The target was thymidylate kinase from Spirochaetia.

Target sequence: MGGEFTVARPAVKWKPMAAIKKEESAGSNPDGLFVVLEGIDGSGKTTAWEFLKKALASDSSVLFLREPTNLPTGTRLRACLQGKEPAPNTDEGWMTLFLADRKANVEQNVQPALNQGQVIVQDRYIYSTAAYQSASAGRARELLEMQSHFPTPDLVIFLDLTPEQALQRIDRRSGEKGREHFETLDRLERIYNNYQAILPASCSRIDALQPAAQVGQEILSVIQSIRQNLDWAKGSGATRD

Starting minibinder sequence: PSLEEQRAEKRAMLAEIERALEAGATNKETAALVEELVARSGLSPEMQNAFRSKAKRLMISFMLR

The two are predicted to dock like this:
Amino acid sequence: MGGEFTVARPAVKWKPMAAIKKEESAGSNPDGLFVVLEGIDGSGKTTAWEFLKKALASDSSVLFLREPTNLPTGTRLRACLQGKEPAPNTDEGWMTLFLADRKANVEQNVQPALNQGQVIVQDRYIYSTAAYQSASAGRARELLEMQSHFPTPDLVIFLDLTPEQALQRIDRRSGEKGREHFETLDRLERIYNNYQAILPASCSRIDALQPAAQVGQEILSVIQSIRQNLDWAKGSGATRD
Amino acid sequence: PSLEEQRAEKRAMLAEIERALEAGATNKETAALVEELVARSGLSPEMQNAFRSKAKRLMISFMLR
Repeated sequence: MGGEFTVARPAVKWKPMAAIKKEESAGSNPDGLFVVLEGIDGSGKTTAWEFLKKALASDSSVLFLREPTNLPTGTRLRACLQGKEPAPNTDEGWMTLFLADRKANVEQNVQPALNQGQVIVQDRYIYSTAAYQSASAGRARELLEMQSHFPTPDLVIFLDLTPEQALQRIDRRSGEKGREHFETLDRLERIYNNYQAILPASCSRIDALQPAAQVGQEILSVIQSIRQNLDWAKGSGATRD
Repeated sequence: PSLEEQRAEKRAMLAEIERALEAGATNKETAALVEELVARSGLSPEMQNAFRSKAKRLMISFMLR
């Protein structure tokens, strides 16, 4: 068996055990694909997510999710963020709301879909909470660790641009959205730096300055390439052409 | 086997997957190796699934290189 360190190009000397039947299990089931999109405000993340949703609209094996969710936990969280319900007055209170919504999403949507071998494309996840809710990179790492029990994404995609470029996009025609005023450069710089401290090394970084259609197509191509190979890993399936 | 023994076995199994990928194993070949290693392991069902998930992510990272 060997602990030999042969690095030659020939095929590895092992034999598939094609007759071994896979068993279904809960938790870290490898049958699905969990993809997460991340980025600061102004990065075009929503546009990319909507592009993918349209491009894959007829593919029933792909589930599109967002956090905060539309579940009762997400509705409550949104109401607090919008000032429509009393907001927590502590960091721990805010984290309780975010974690409750994530727990509900994972239990009701993410884990069941992964167990069925589905592909999830989720807009924002544990990285958003850690990056947005932290005053420093050190705190962002702590908040990410608090969430280590939630499913690990198979692919994290970061729509990358500078805080200045993001602010320019927001200023150009912001639409007067929130009174949260995410548009200040200092806030965007903090969140951007927090992301750099917590995104996994394997994160796929996409240049968000590309035209929106090109960004969406690049993400779509990465996802579909991986799905084609995972279908091979699940056995004899025809690939999607 | 103890929890520590299972962790050590899982680490060795992951190292073997990485060596196969470094040597140019296809994703199909690597998936078969994953299941062969699981079948021979003393890992609990939970540890088997943790191994499978980590192996899958390693396979994806090699695809993205």

All structures and effects on binding described here were computed rather than measured, and reflect how a structure prediction model judged the interface.

## Step 1: I60L

The replacement I60L was predicted to bind far more weakly than the starting sequence, which remained the parent sequence. In the binder's third helix, I60 had rested against target D154 and I226, whereas the leucine variant could not be placed reliably. The two side chains are equal in size, so branching probably mattered.

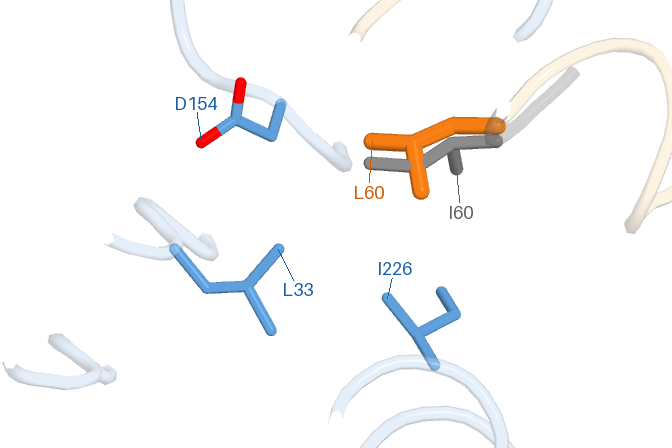
I60L laid onto the earlier pose, with the old side chain in gray, the new one in orange and target L33, D154 and I226 in blue. These views use one predicted model apiece and draw its polar contacts as dashes; only those that persist from model to model count as bonds in the text.

## Step 2: A32W

A32W, in the second helix, was predicted to be neutral and was not kept. Neither alanine nor tryptophan made a lasting contact, so the added aromatic surface apparently found no partner. The binder shifted, and its K56 lost a hydrogen bond to the backbone of target P30.

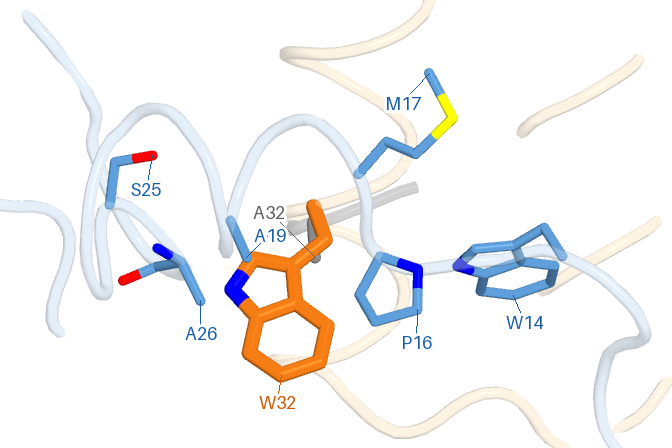
A32W with target W14, P16, M17, A19, S25 and A26.

## Step 3: A32I+A39M

Predicted affinity was about the same with A32I+A39M, and the parent sequence stood. Binder position 32 again had no stable partner, while methionine lost the glancing contact of A39 with target I20. As before, the binder moved and its K56 gave up the bond to the target's P30 backbone.

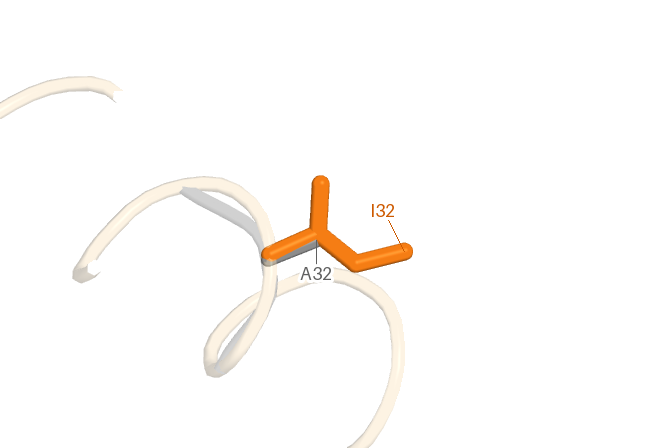
A32I, with the old binder laid onto the new pose and no target residue near enough to draw.

## Step 4: T30W+R57N

T30W+R57N made a much poorer predicted binder and was dropped. T30, in the second helix, had no consistent contact, but R57, in the third, had lain against target T152 and D154. No dependable binding arrangement emerged. Removing a long cationic side chain beside an aspartate was a plausible cause, although the two replacements were not separated.

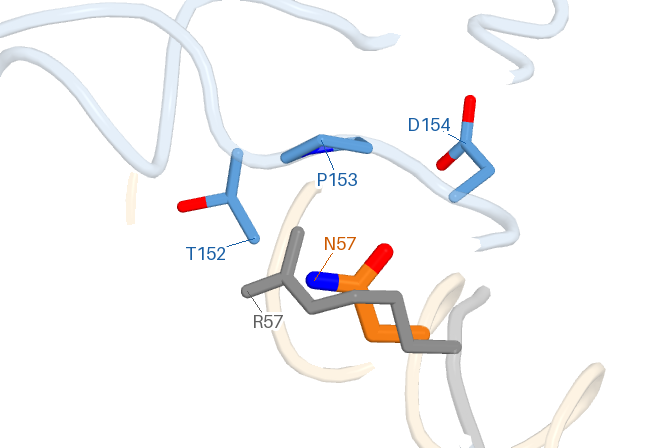
R57N with target T152, P153 and D154.

## Step 5: E36Q

E36Q left predicted affinity essentially unchanged and was not adopted. The second-helix glutamate had touched target M17; with glutamine, the binder shifted and that contact lapsed. Neither the charge nor the contact appeared to contribute much.

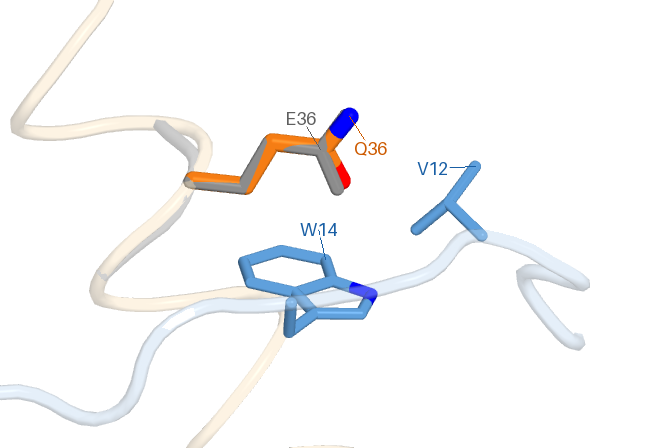
E36Q with target V12 and W14, the old binder laid onto the new pose.

## Step 6: S44G+A50V

S44G+A50V was predicted to be beneficial and became the parent sequence. Binder position 44, in a loop, had no stable contact before or after. In the third helix, valine grazed target E24, S25 and S28, where alanine had held nothing.

The binder also repositioned: its R7 formed a salt bridge with target E24, and its R57 gained hydrogen bonds to the backbone of target G27 and T152. Glycine may have eased the turn, or valine may have improved the fit, but neither could be credited alone.

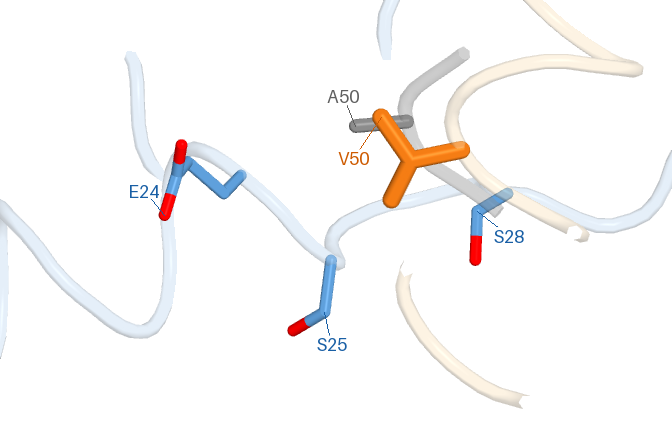
A50V with target E24, S25 and S28.

## Step 7: L43Q

The loop replacement L43Q had little effect on predicted binding and was not carried forward. Neither side chain engaged the target steadily. A hydrogen bond appeared between binder E35 and target W232, without evident net benefit.

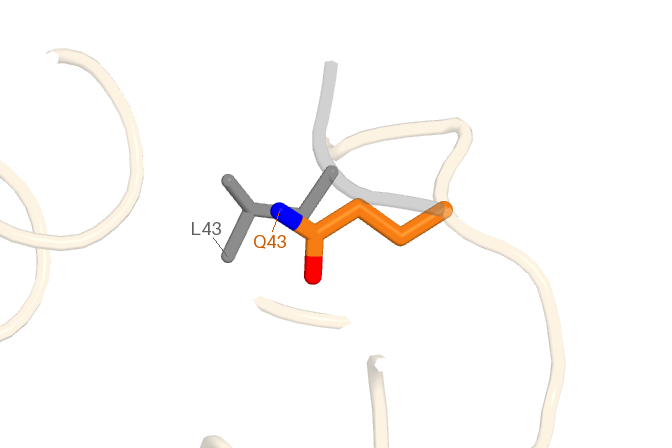
L43Q, with no target residue close enough to be shown.

## Step 8: R57L

With R57L, predicted affinity was lower, so arginine stayed. It had hydrogen-bonded to the backbone of target G27 and T152, packed against T152 and D154, and formed a salt bridge with D154. Leucine, which lacks a polar group, kept only the packing on D154. In the shifted complex, binder N49 and S53 also lost their contacts with target S28, and a new contact between binder E46 and target M17 evidently did not compensate.

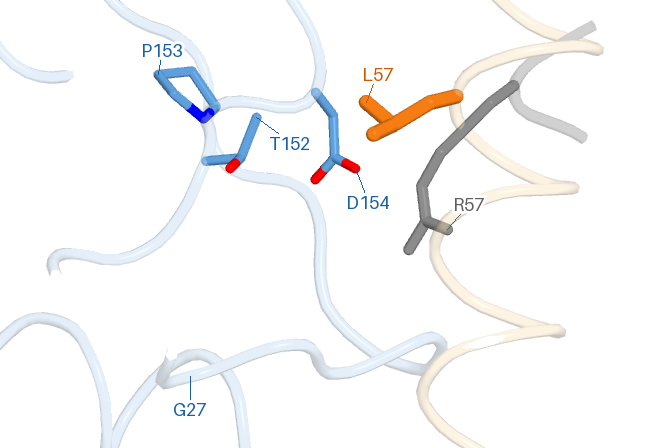
R57L with target G27, T152, P153 and D154.

## Step 9: K56E+M63I

The third-helix pair K56E+M63I was predicted to be strongly deleterious and was discarded. Binder K56 had donated hydrogen bonds to the backbone of target N29, P30 and G32 and paired with D154, while binder M63 had leaned on target I226 and N229. The variant had no reliable placement. Glutamate would be expected to repel D154, though the loss of methionine may also have contributed.

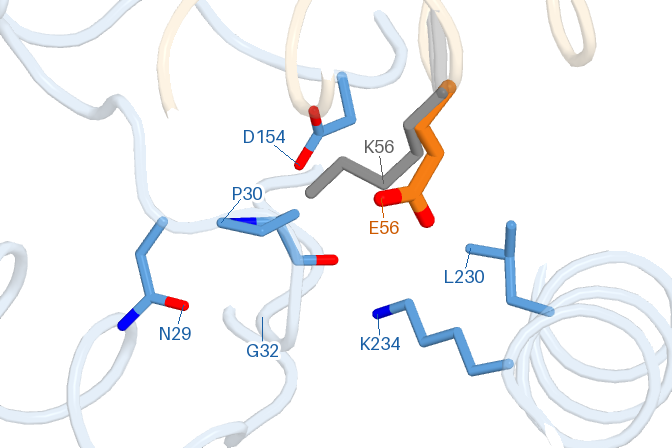
K56E laid onto the earlier pose, with target N29, P30, G32, D154, L230 and K234.

## Step 10: K56I

K56I alone was predicted to bind far more weakly, leaving the parent sequence in place. Again no convincing complex formed. Isoleucine could supply neither the lysine's backbone hydrogen bonds nor its salt bridge, which suggested that losing these was damaging even without an opposing charge.

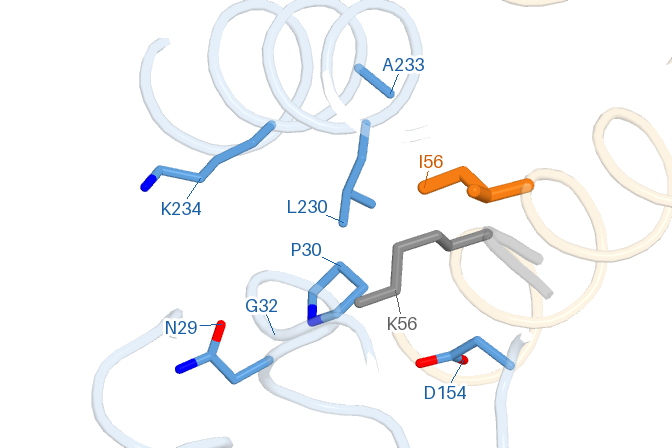
K56I with target N29, P30, G32, D154, L230, A233 and K234.

## Step 11: A31D+R57W

Predicted affinity fell sharply with A31D+R57W, and neither replacement was kept. Binder A31, in the second helix, had no lasting contact, whereas R57 had tied together target G27, T152 and D154. The variant's position on the target was uncertain. A bulky neutral ring probably could not reproduce the arginine's polar interactions, but harm from the new aspartate could not be excluded.

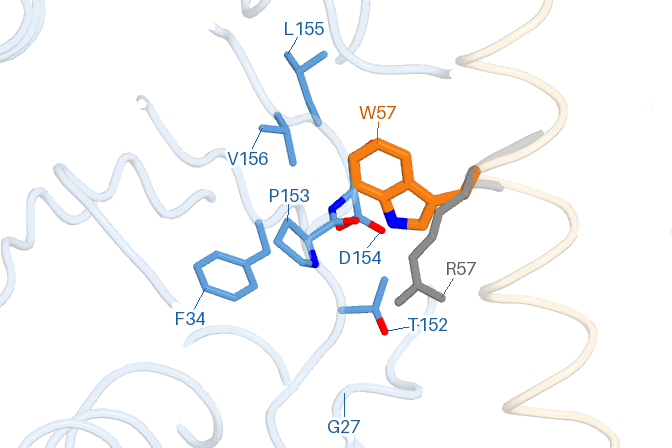
R57W laid onto the earlier pose, with target G27, F34, T152, P153, D154, L155 and V156.

## Step 12: K10W

K10W, in the first helix, gave a poorer predicted binder and was set aside. Lysine had formed a salt bridge with target E24; tryptophan instead lay against target W14 and I20. The binder moved, bringing its Q6, E9 and L43 onto W14, while its R7 also lost the salt bridge to E24. The added packing seemed to be worth less than the charge pairing it displaced.

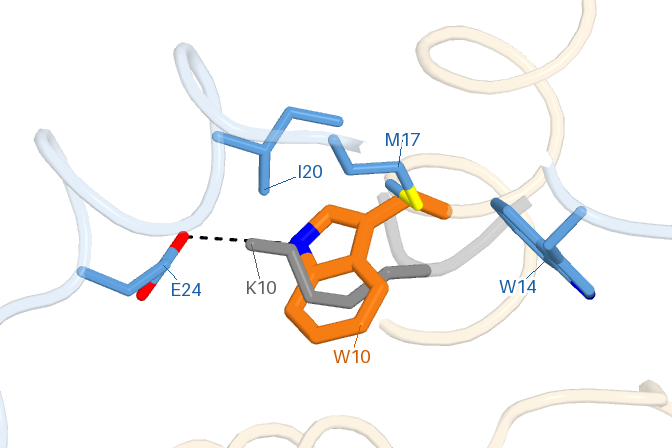
K10W with target W14, M17, I20 and E24, the old binder laid onto the new pose.

## Step 13: L64Y

L64Y was predicted to bind more tightly and joined the parent sequence. Near the end of the third helix, leucine had only brushed target L155, S202, S204 and V222. Tyrosine packed against target V222 and I226 and hydrogen-bonded to the V222 backbone, so a ring with a polar tip appeared to suit this patch.

Elsewhere, binder K56 gained packing on target D154, and binder M63 on target S225. The improvement came despite lost contacts with target S28, a lost hydrogen bond to the target's P30 backbone, and the approach of binder R7 to the similarly charged target K21.

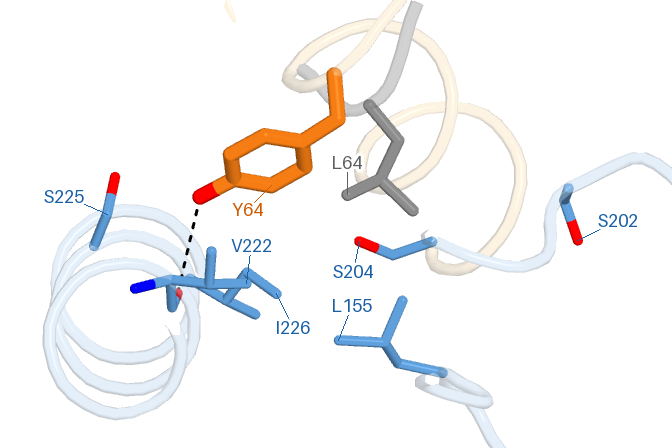
L64Y with target L155, S202, S204, V222, S225 and I226.

## Step 14: L43Q

Made in the updated parent sequence, L43Q lowered predicted affinity greatly and was rejected. The loop position still had no steady contact with either side chain. However, binder L3 came off target A18, binder R7 lost its salt bridge to target E24, and binder K56 lost its bond to the target's N29 backbone. Local contacts did not explain why a previously neutral replacement now had these distant effects.

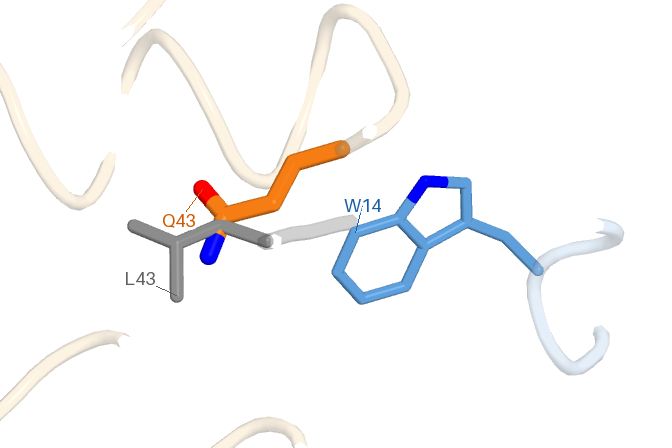
L43Q with target W14.

## Step 15: K54E

Predicted affinity was higher with K54E, which was carried forward. Neither residue at this third-helix position contacted the target consistently, and the only contact gained was packing of binder R57 on target G27. Reversing a charge in a lysine- and arginine-rich stretch might have steadied the helix, but the contacts left the cause unclear.

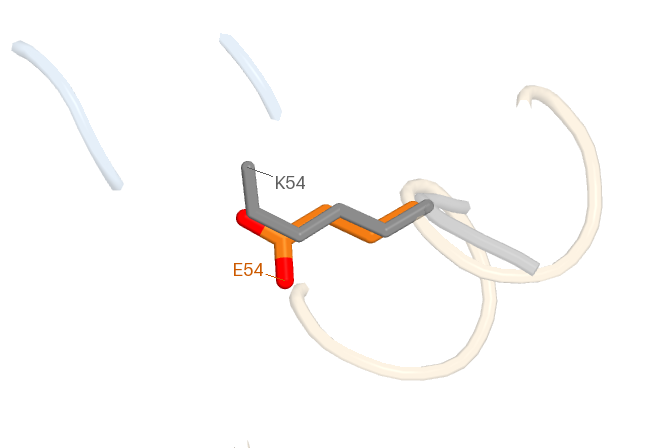
K54E, with no target residue within drawing distance.

## Step 16: K56R

K56R produced a far poorer predicted binder, and lysine was retained. Arginine preserved the salt bridge to target D154, the backbone bond to G32 and the packing on L230, but lost the bond to N29 and the packing on D154. As the complex shifted, binder R7 and K28 stopped packing on target K21 and W232, respectively, and binder A31 moved from target A233 to W232. Positive charge was apparently insufficient: the site seemed to favor lysine's compact ammonium group over a broad guanidinium.

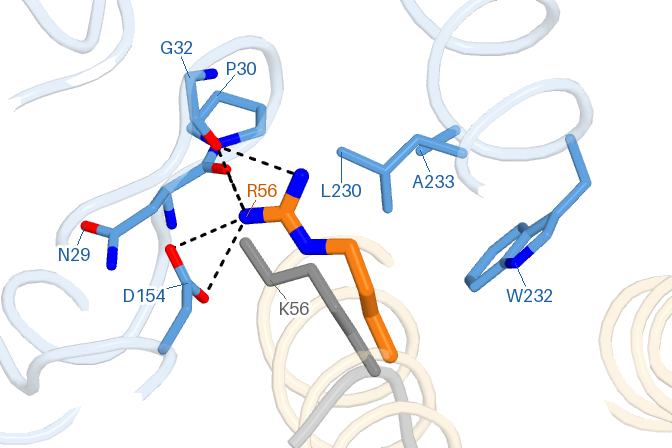
K56R with target N29, P30, G32, D154, L230, W232 and A233.

## Step 17: I60L

I60L, repeated in the current parent sequence, was again predicted to be strongly deleterious and was not kept. This time leucine was placed against target D154 and I226, where isoleucine had packed only on I226, and binder R57 lost its packing on target G27. These modest changes hardly accounted for the size of the loss, though both attempts pointed to a preference for isoleucine's shape.

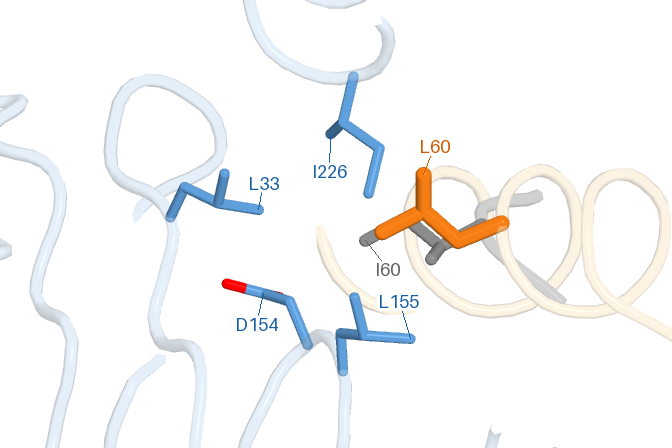
I60L with target L33, D154, L155 and I226.

## Step 18: L3K

L3K was predicted to bind much more weakly and was discarded. Early in the first helix, leucine had covered target A18 and I20, whereas lysine found no stable partner, probably because a charged side chain suited this nonpolar patch poorly. Binder R7 also left target K21, and binder E46 left target I20. A new hydrogen bond between binder E54 and target S25 did not offset the losses.

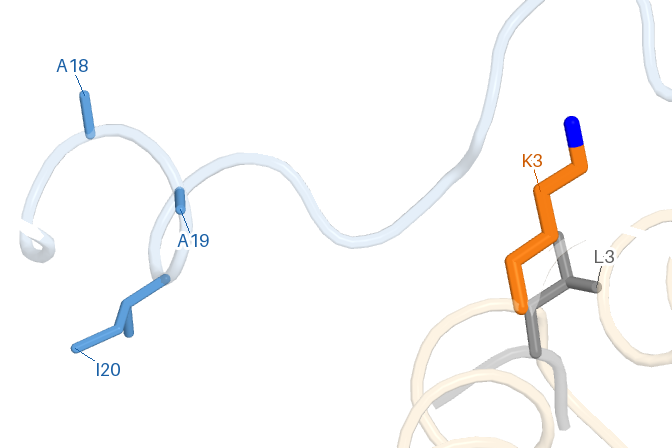
L3K with target A18, A19 and I20.

## The resulting design

The best design carried S44G+A50V+K54E+L64Y. It had a confidently modelled interface and a far higher predicted affinity than the starting sequence.

Final sequence: PSLEEQRAEKRAMLAEIERALEAGATNKETAALVEELVARSGLGPEMQNVFRSEAKRLMISFMYR

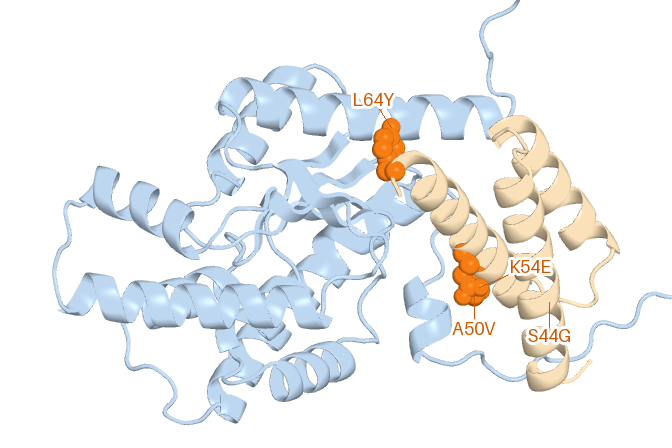
The whole final complex, with the target in pale blue, the binder in pale orange and the side chains that differ from the start as orange spheres.

## What the target wanted from a binder

The predictions favored an interface carried by the binder's third helix, with two basic residues meeting target D154. Position 56 called specifically for lysine, which also bonded to the backbone of target N29 and G32. Position 57 did best with arginine, which reached the backbone of target G27 and T152. Further along, binder I60, M63 and Y64 gathered around target I226. Isoleucine was preferred to leucine at 60, and tyrosine to leucine at 64, where in the final complex it also packed on target V222 and hydrogen-bonded to S225.

In the first helix, the favored arrangement put a nonpolar L3 against target A18 and I20, and a cationic R7 beside target E24. The predictions also favored binder G44 and V50 as a pair, E54, and, in the later parent sequence, keeping L43.

They argued against replacing binder K56 or R57, putting lysine at position 3, and trading salt bridges to target E24 for aromatic packing. Larger hydrophobic residues at binder positions 32 and 39 brought no predicted gain, and even conservative replacements at 56 and 60 carried a large predicted cost.